Mutating a minibinder against a peptidoglycan endopeptidase

The target is a peptidoglycan endopeptidase from Alphaproteobacteria, possibly a single domain of it: MRCGLAAAGAARALVGARFRLHGRDPATGLDCVGVAACALGRKVPGDYALRTGDADRAASRIAAAGLARVAAGRPGDVVLMRVGPAQLHLGVLIEGGMVHADAGLRRVVERPGPPGWPVIGCFRPQAEE

The starting minibinder is: MLTLEELVNEVLKEVKEKATNYDESYIIITEGIKYLIKQGFDIDEIFDAFMDVYSDMNFKFEYLNPFAIMDIFMEFIEKYLGGEEYQ

Computed backbone of the complex, before any changes:
């Protein structure tokens, strides 16, 4: 399990992996949950709450999984975004940007600067420490 | 004989012309996916074709975006392809 700069570095290492629906393995492809899970080295919830577009439920589910909600994001945090009326999305914050699985580009990409979609919240992995 | 991309274009044109909400868009696309599976295309190549044709149409769908299309496909896999068997 990784957090902070280690998680951000792991996320950046995923750039270039293929996108795959329900993908959890960078060798065969990743979706947005898969990018977060690989970067953190743990499971990340999102299968049902993300697809309903219910932001409060998604945030509660992520927090209940031990990714503490934080007031301001930093490298290694998972960011939850609203990307359509009923659509939510995850990314991993890095220095100067975000890594996420881009379904339109069919690749894991680095997006420089702010995430580009309204941020619902940022969630920090809880290390054993 | 129509190509995969031409068939997908017909599905998205039907969404453009007939769908009045997300649920109708979902139904049209789901039925399109079922038809394309029966024609012998696999779910991954169908998804790629949808994303390519959606982009090429350069039309702002009121109820679809790339994330909505992704969501429809993810639900299709879970509901009709058993999730684990897809992988």
């Amino acid at each position: 399990m990784r957090c902070g700069l280690a998680a951000a570095g792991a996320a950046r290492a995923l750039v270039g992996a293929r996108f795959r629906l329900h993908g959890r393995d960078p060798a065969t492809g990743l979706d947005c949950v898969g990018v977060a899970a690989c970067a953190l080295g743990r499971k990340v919830p999102g299968d049902y709450a993300l697809r309903t577009g219910d932001a409060d439920r998604a945030a509660s589910r992520i927090a209940a999984a031990g990714l503490a909600r934080v007031a301001a994001g930093r490298p290694g945090d998972v960011v939850l975004m609203r990307v359509g009326p009923a659509q939510l999305h995850l990314g991993v914050l890095i220095e100067g940007g975000m890594v996420h699985a881009d379904a339109g580009l069919r690749r894991v990409v680095e997006r420089p600067g702010p995430p580009g979609w309204p941020v619902i919240g940022c969630f920090r992995p809880q290390a054993e420490e | 004989m129509l190509t995969l991309e031409e068939l997908v274009n017909e599905v998205l044109k039907e969404v453009k012309e007939k769908a009045t909400n997300y649920d109708e868009s979902y139904i049209i696309i789901t039925e399109g996916i079922k038809y394309l599976i029966k024609q012998g295309f696999d779910i991954d190549e169908i998804f790629d074709a949808f994303m390519d044709v959606y982009s090429d149409m350069n039309f702002k769908f009121e109820y679809l975006n790339p994330f909505a299309i992704m969501d429809i496909f993810m639900e299709f896999i879970e509901k009709y392809l058993g999730g684990e068997e897809y992988q």

All structures and outcomes here come from computation, and none has been measured by experiment.

The first mutant has isoleucine in place of Met51, in the binder's third helix. The model suggests that this raises affinity. Methionine lies against the target's Ala103, whereas isoleucine meets its Gly104 and Arg106, and the binder's Pro66 also settles onto Gly104. A shorter, branched side chain seems to fit this loop edge better. The mutant becomes the parent.

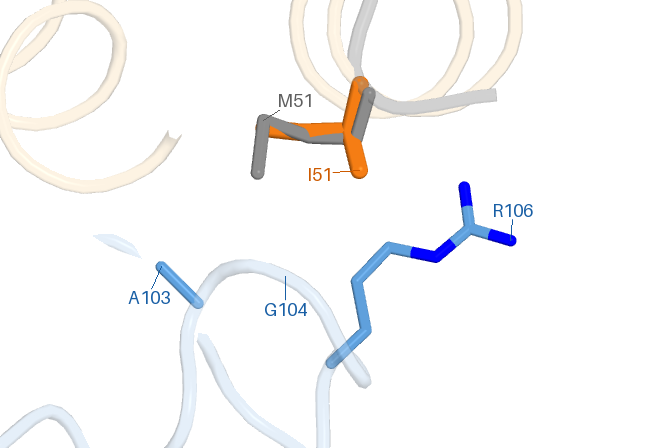
Isoleucine in place of Met51 beside the target's Ala103, Gly104 and Arg106, with the old side chain gray, the new one orange and target residues blue. The close-ups each come from a single predicted structure, whose polar contacts are dashed; the discussion ignores those that don't recur across predictions.

Tryptophan in place of Phe47, with leucine in place of Pro66 at the start of the fourth helix, probably leaves predicted binding just as tight. Tryptophan keeps the target's Phe19 and Leu21 and adds its Ala103, while leucine shifts from the target's Gly104 to Ala103. The binder's Ile51 and Met70 give up contacts on that same loop, so gains and losses may cancel. The parent stays.

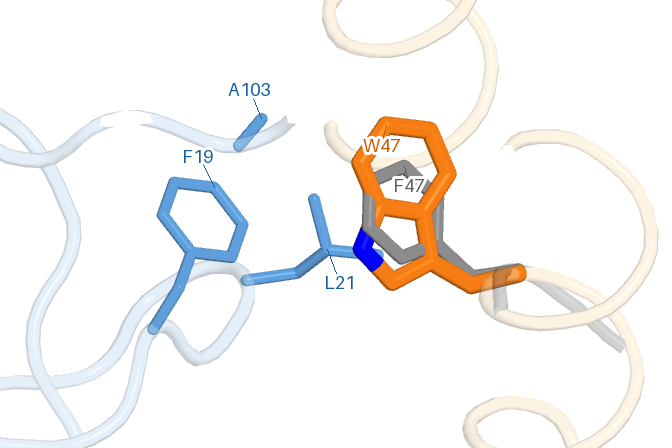
Tryptophan in place of Phe47, with the target's Phe19, Leu21 and Ala103.

If tyrosine is introduced in place of Phe67, in the fourth helix, the prediction is an improvement. The ring still rests among the target's Val83, Gln87, His89 and Trp117, but now also reaches its Ala103 and hydrogen bonds to that backbone. The hydroxyl appears to extend the fit without sacrificing the aromatic packing. Tyr67 joins Ile51 in the parent.

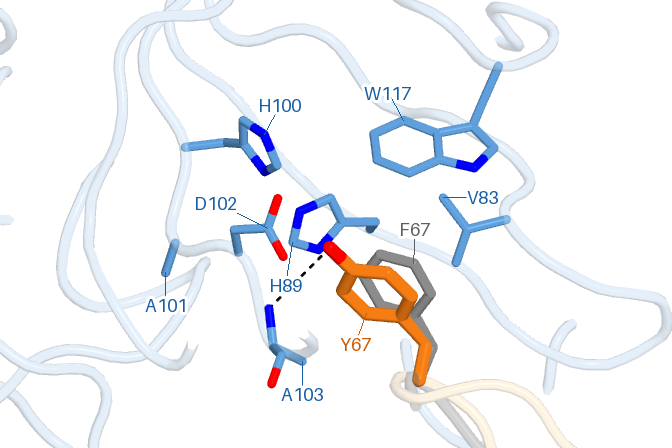
Tyrosine in place of Phe67, with target residues including Val83, His89, Ala103 and Trp117.

Histidine in place of the binder's Tyr22, methionine in place of Asp44 and tyrosine in place of Ile51 are together expected to weaken binding greatly. No reliable complex emerges, so only the parent's contacts can guide us. Tyr22 merely grazes the target's Gln87, but Asp44 forms a salt bridge with its Arg20, and Ile51 occupies a spot that may be too tight for a ring. I cannot apportion the blame, and the mutant is dropped.

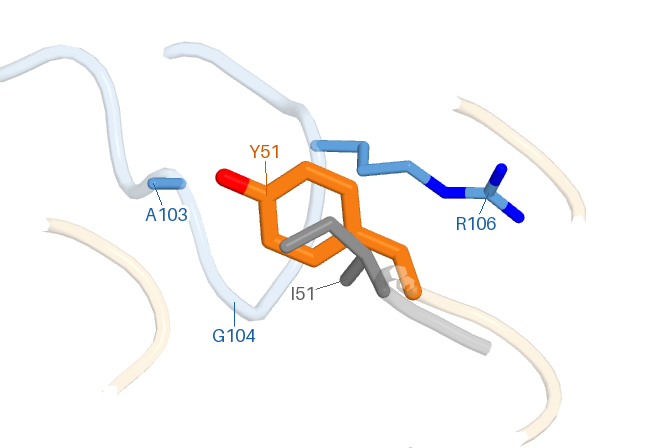
Tyrosine in place of Ile51, with the target's Ala103, Gly104 and Arg106.

For serine in place of Asp44 with aspartate in place of Asn65, the model suggests much lower affinity. Serine cannot sustain the salt bridge to the target's Arg20. Asn65, in the loop before the fourth helix, hydrogen bonds to the backbone of the target's Val83, and aspartate loses that bond, perhaps because it has no amide to donate from. The binder's Tyr67 loses its hydrogen bond too. Neither mutation is kept.

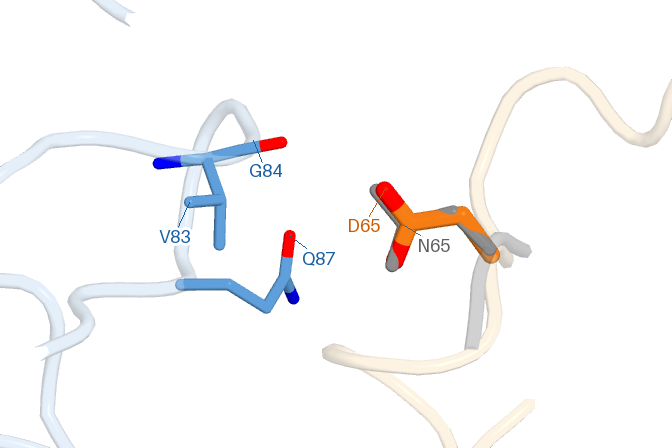
Aspartate in place of Asn65, with the target's Val83, Gly84 and Gln87.

Valine in place of Ile51, methionine in place of Pro66 and leucine in place of Met70 probably leave the modelled complex less tightly bound. Each new side chain keeps its predecessor's partners. The losses lie elsewhere, as the binder's Tyr67 parts from the target's Ala103 and its Phe47 from the target's Arg106. Small changes in shape may be unsettling the neighbours, so the parent stands.

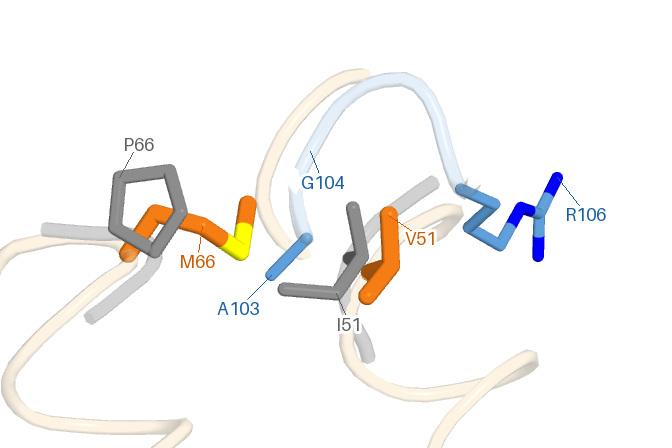
Valine in place of Ile51 and methionine in place of Pro66, near the target's Ala103, Gly104 and Arg106.

With alanine in place of Met74, midway along the fourth helix, the computed verdict is impaired binding. Methionine spans the target's Leu21, His22, Asp31 and Arg51, and alanine retains only Arg51. The binder's Met70 picks up Leu21, but in this setting that apparently does not make up for the vacated space. The parent keeps Met74.

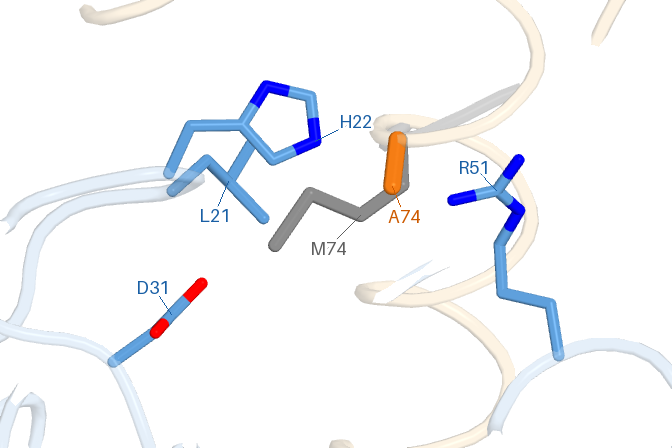
Alanine in place of Met74, with the target's Leu21, His22, Asp31 and Arg51.

Glycine in place of Asp44, tryptophan in place of Phe47 and tyrosine in place of Phe73 are predicted to weaken binding severely. The salt bridge to the target's Arg20 disappears, tryptophan holds only its Leu21, and the binder's Ile77 lifts off the target's Leu21 and His22. Tyrosine keeps the contact Phe73 had with Leu21. Since Trp47 was tolerated in an earlier pairing, I suspect the glycine, which also favors helices poorly, but it is not isolated here. The mutant is discarded.

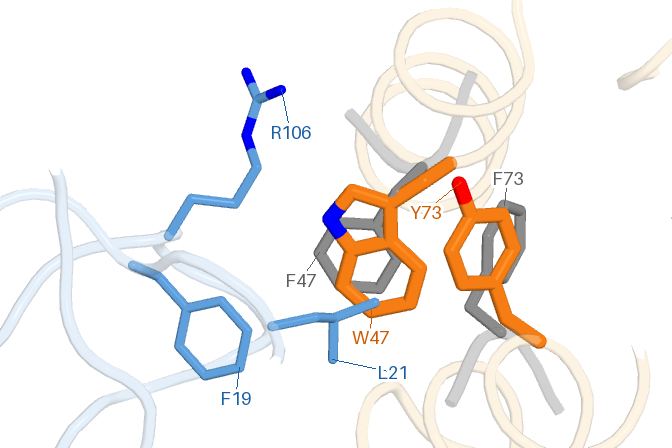
Tryptophan in place of Phe47 and tyrosine in place of Phe73, with the target's Phe19, Leu21 and Arg106.

The model suggests that lysine in place of Asn65 leaves affinity far lower, and it finds no convincing bound arrangement. The parent's short amide bonds to the backbone of the target's Val83, and a long, charged side chain presumably cannot reproduce that geometry. Asparagine right before a helix can also cap it, so the binder's own shape may suffer. Asn65 stays.

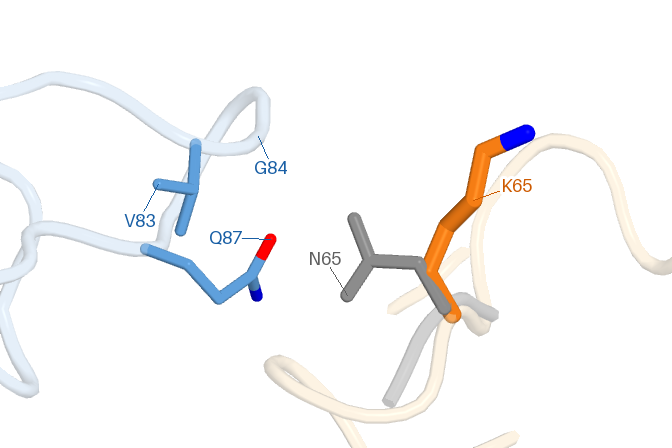
Lysine in place of Asn65, with the target's Val83, Gly84 and Gln87.

Serine in place of Asp44, now on its own, probably loosens binding, going by the prediction. The salt bridge with the target's Arg20 goes and nothing else changes appreciably, which argues that this charge pair matters. The loss is smaller than when Asp65 accompanied it, suggesting that Asp65 carried its own cost. The parent retains Asp44.

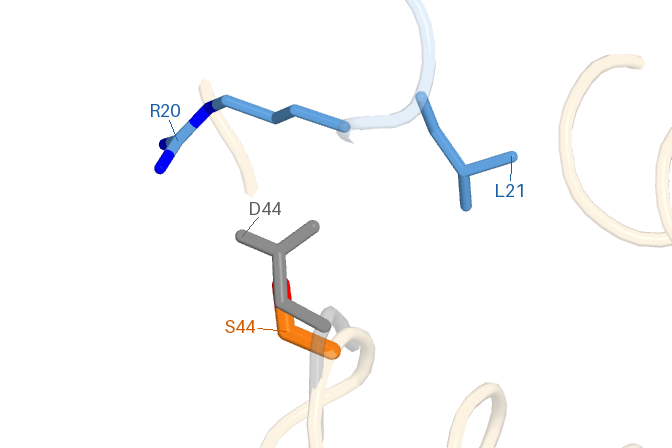
Serine in place of Asp44, with the target's Arg20 and Leu21.

If glutamate goes in place of Asp52 and serine in place of Asp71, essentially no change in binding is predicted. Glutamate only brushes the target's Arg106, where aspartate made a salt bridge, and position 71 is in light contact with the target's Arg51 and Gln87 either way. The binder's Asp48 also pairs with Arg106, which may make Asp52 dispensable. The parent is unchanged.

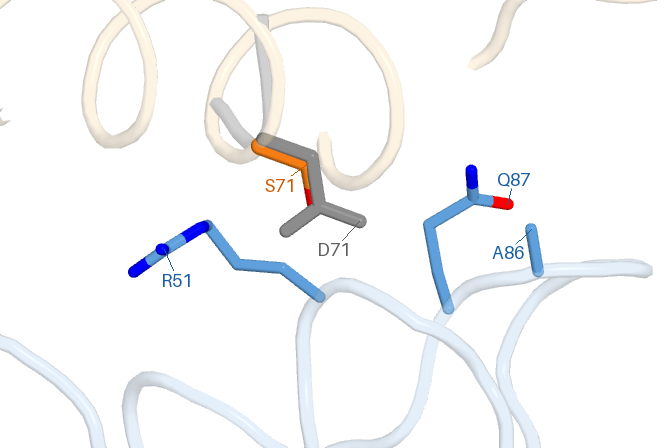
Serine in place of Asp71, with the target's Arg51, Ala86 and Gln87.

Glycine in place of Met1, together with glutamate in place of Met70, is expected to strengthen binding. The binder's first residue makes no lasting contact in either form. Glutamate keeps the target's Phe19 and adds its Ala103, yet sits near the like charge of its Asp31, and the binder's Tyr67 loses its hydrogen bond. Position 70 is the likelier contributor, though the contacts explain the gain poorly. Both mutations pass into the parent.

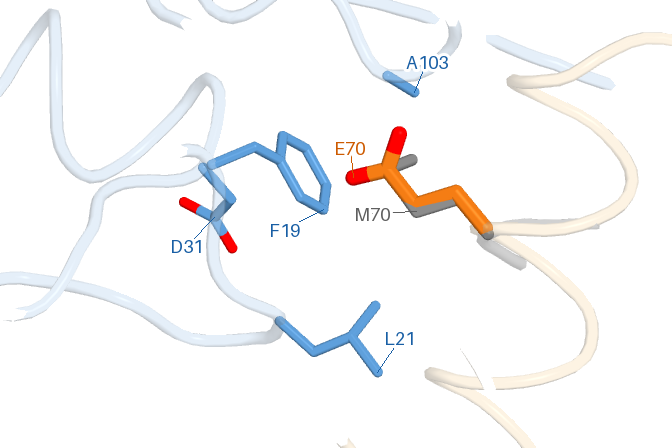
Glutamate in place of Met70, with the target's Phe19, Leu21, Asp31 and Ala103.

With alanine in place of Phe47, glutamate in place of Asp48 and tyrosine in place of Glu78, the model suggests a steep fall in affinity and cannot place the binder with confidence. In the parent, Phe47 covers the target's Phe19, Leu21 and Arg106, Asp48 pairs with its Arg18 and Arg106, and Glu78 with its Arg51. Removing a large ring while disturbing these salt bridges is plausibly too much at once. None is carried forward.

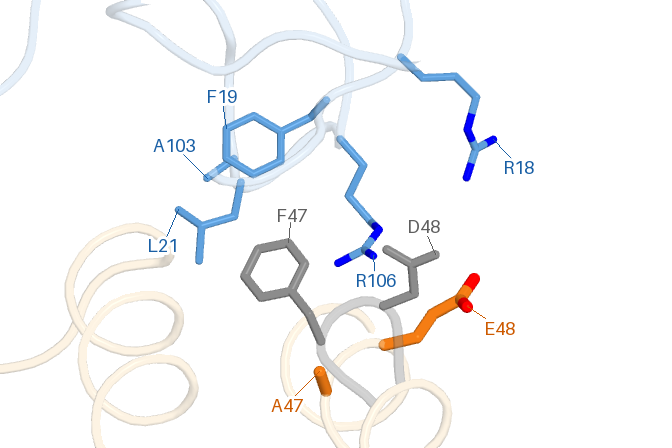
Alanine in place of Phe47 and glutamate in place of Asp48, near the target's Arg18, Phe19, Leu21 and Arg106.

Histidine in place of Phe47, asparagine in place of Asp48 and methionine in place of Ile77 probably leave the binder much less tightly bound in the model, again without a trustworthy complex. Histidine offers a more polar ring to the target's Phe19 and Leu21, asparagine has no charge for the arginines, and methionine alters the side chain lying on its Leu21 and His22. Any of these could contribute, and the parent remains.

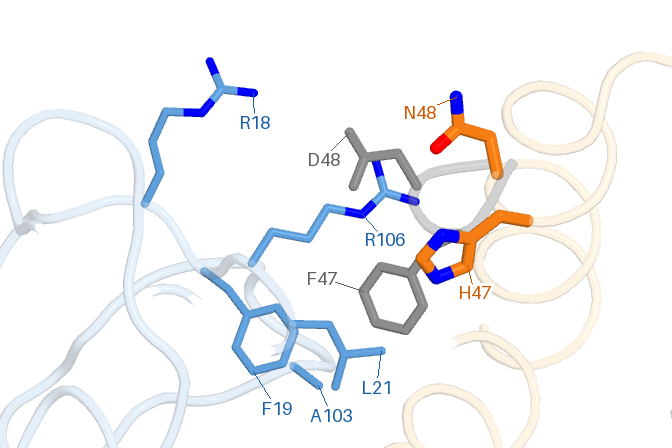
Histidine in place of Phe47 and asparagine in place of Asp48, near the target's Arg18, Phe19, Leu21 and Arg106.

If glycine is put in place of Tyr67, the forecast is a large impairment, with no dependable binding mode. This strips out the ring nestled among the target's Val83, Gln87, His89, Ala103 and Trp117, and puts a flexible residue into a helix. I read the ring as a principal anchor, and it stays.

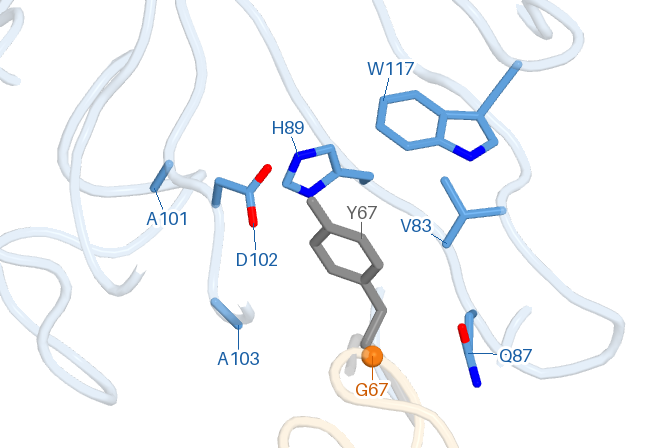
Glycine in place of Tyr67, with target residues including Val83, Gln87, His89, Ala103 and Trp117.

Isoleucine in place of Phe59, alanine in place of Met74 and valine in place of the binder's Gly83 are predicted to strengthen binding greatly. Position 59 stays clear of the target. Alanine gives up methionine's wide reach but packs against the target's His22 and bonds to it through the backbone, and the new valine in the binder's tail also meets His22. Across the interface, the binder's Tyr22 gains the target's Tyr48 and Ala86, although its Glu78 loses the target's Arg51. Ala74 alone was unfavorable in an earlier parent, so I infer a reseating that depends on its company. This becomes the parent.

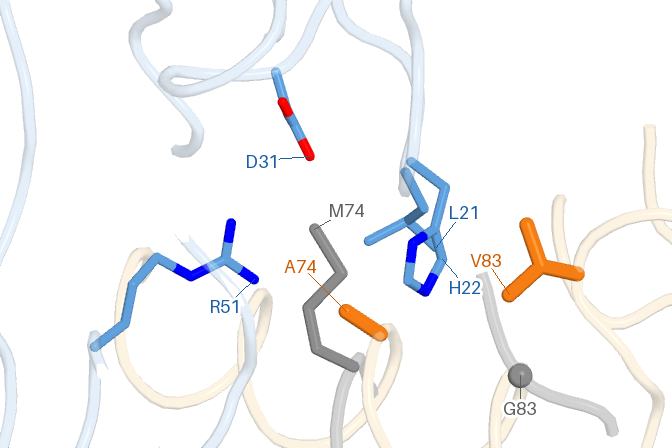
Alanine in place of Met74 and valine in place of Gly83, near the target's Leu21, His22, Asp31 and Arg51.

The model suggests that glutamine in place of Glu70 leaves affinity about where it was. It keeps the target's Phe19 and Ala103, adds its Leu21 and removes the like charge near its Asp31. That this relief brings no clear gain suggests that reach matters more than charge here. Glu70 is retained.

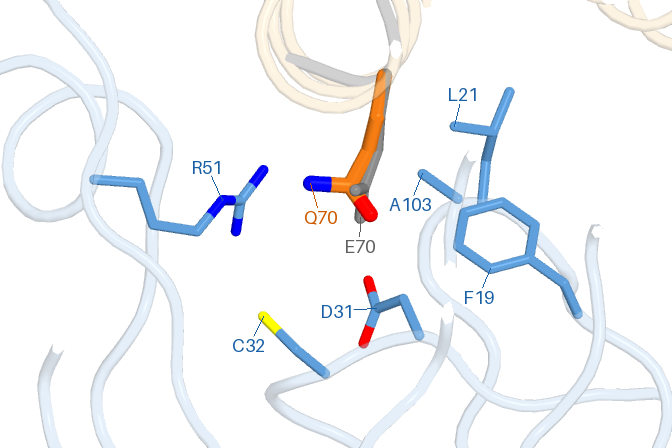
Glutamine in place of Glu70, with target residues including Phe19, Leu21, Asp31 and Ala103.

Tyrosine in place of Glu62 probably leaves predicted binding much as it is. Both side chains only skim the target's Pro85 from a binder loop, so the position seems too peripheral for a ring to help. The parent is kept.

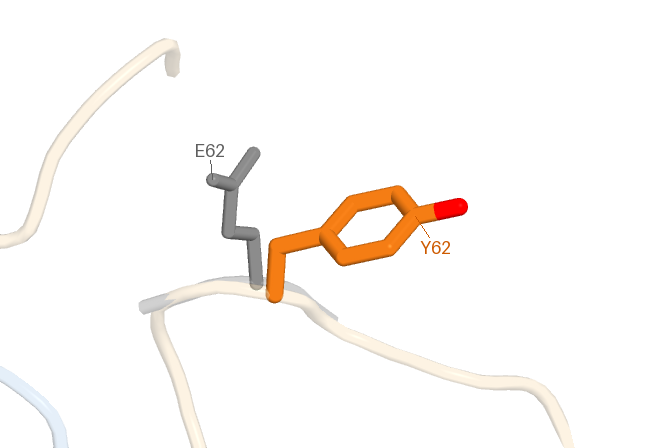
Tyrosine in place of Glu62, with no target residue close enough to be drawn.

If alanine is introduced in place of Pro66 and aspartate in place of Glu70, the computed result is weaker binding. The smaller side chains lose the target's Gly104 and Ala103 respectively, and the binder's Tyr22 and Tyr26 both come away from the target's Tyr48. A restored salt bridge from the binder's Glu78 to the target's Arg51 apparently cannot compensate. The two mutations cannot be separated, and both are dropped.

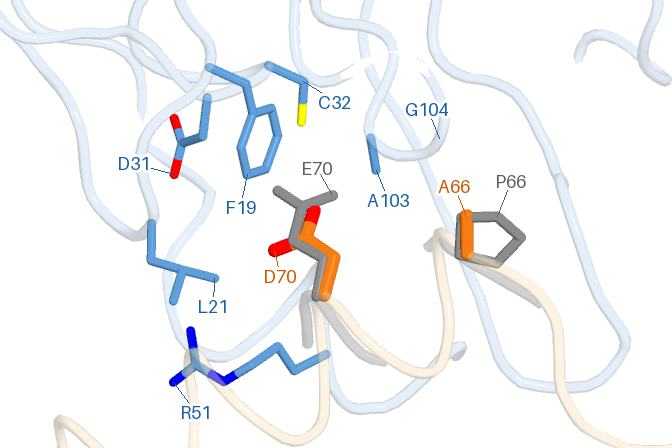
Aspartate in place of Glu70 and alanine in place of Pro66, near the target's Phe19, Asp31, Ala103 and Gly104.

The best design overall is thus the parent carrying Gly1, Ile51, Ile59, Tyr67, Glu70, Ala74 and Val83. It has a confidently modelled interface and is predicted to bind far better than the starting design.

Its sequence is: GLTLEELVNEVLKEVKEKATNYDESYIIITEGIKYLIKQGFDIDEIFDAFIDVYSDMNIKFEYLNPYAIEDIFAEFIEKYLGVEEYQ

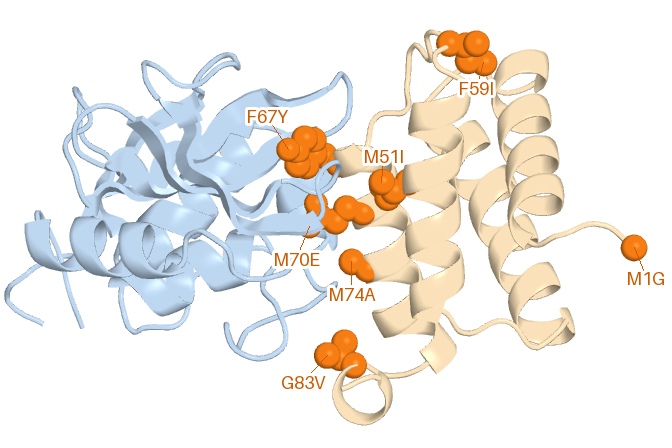
The whole final complex, with the target pale blue, the binder pale orange and the side chains that differ from the start as orange spheres.

The predictions favor a binder anchored by an aromatic ring at position 67, preferably tyrosine, among the target's Val83, His89, Ala103 and Trp117, with a large hydrophobic ring at 47 over its Phe19 and Leu21. They favor isoleucine at 51 and proline at 66 against the target's loop around Gly104, asparagine at 65 for the backbone of its Val83, and aspartates at 44 and 48 facing its Arg20 and Arg106, the evidence for 48 coming only from combined mutations. Position 70 suits a side chain as long as glutamate or glutamine. Alanine at 74 is favored only in the combination that includes the binder's Val83, where both meet the target's His22 and the binder's Tyr22 engages the target's Tyr48. Positions 52, 62 and 71 look more forgiving. The predictions argue against removing the ring at 67, putting a charge at 65 or taking the charge from 44, and, less directly, against a small or polar residue at 47 or a bulky ring at 51.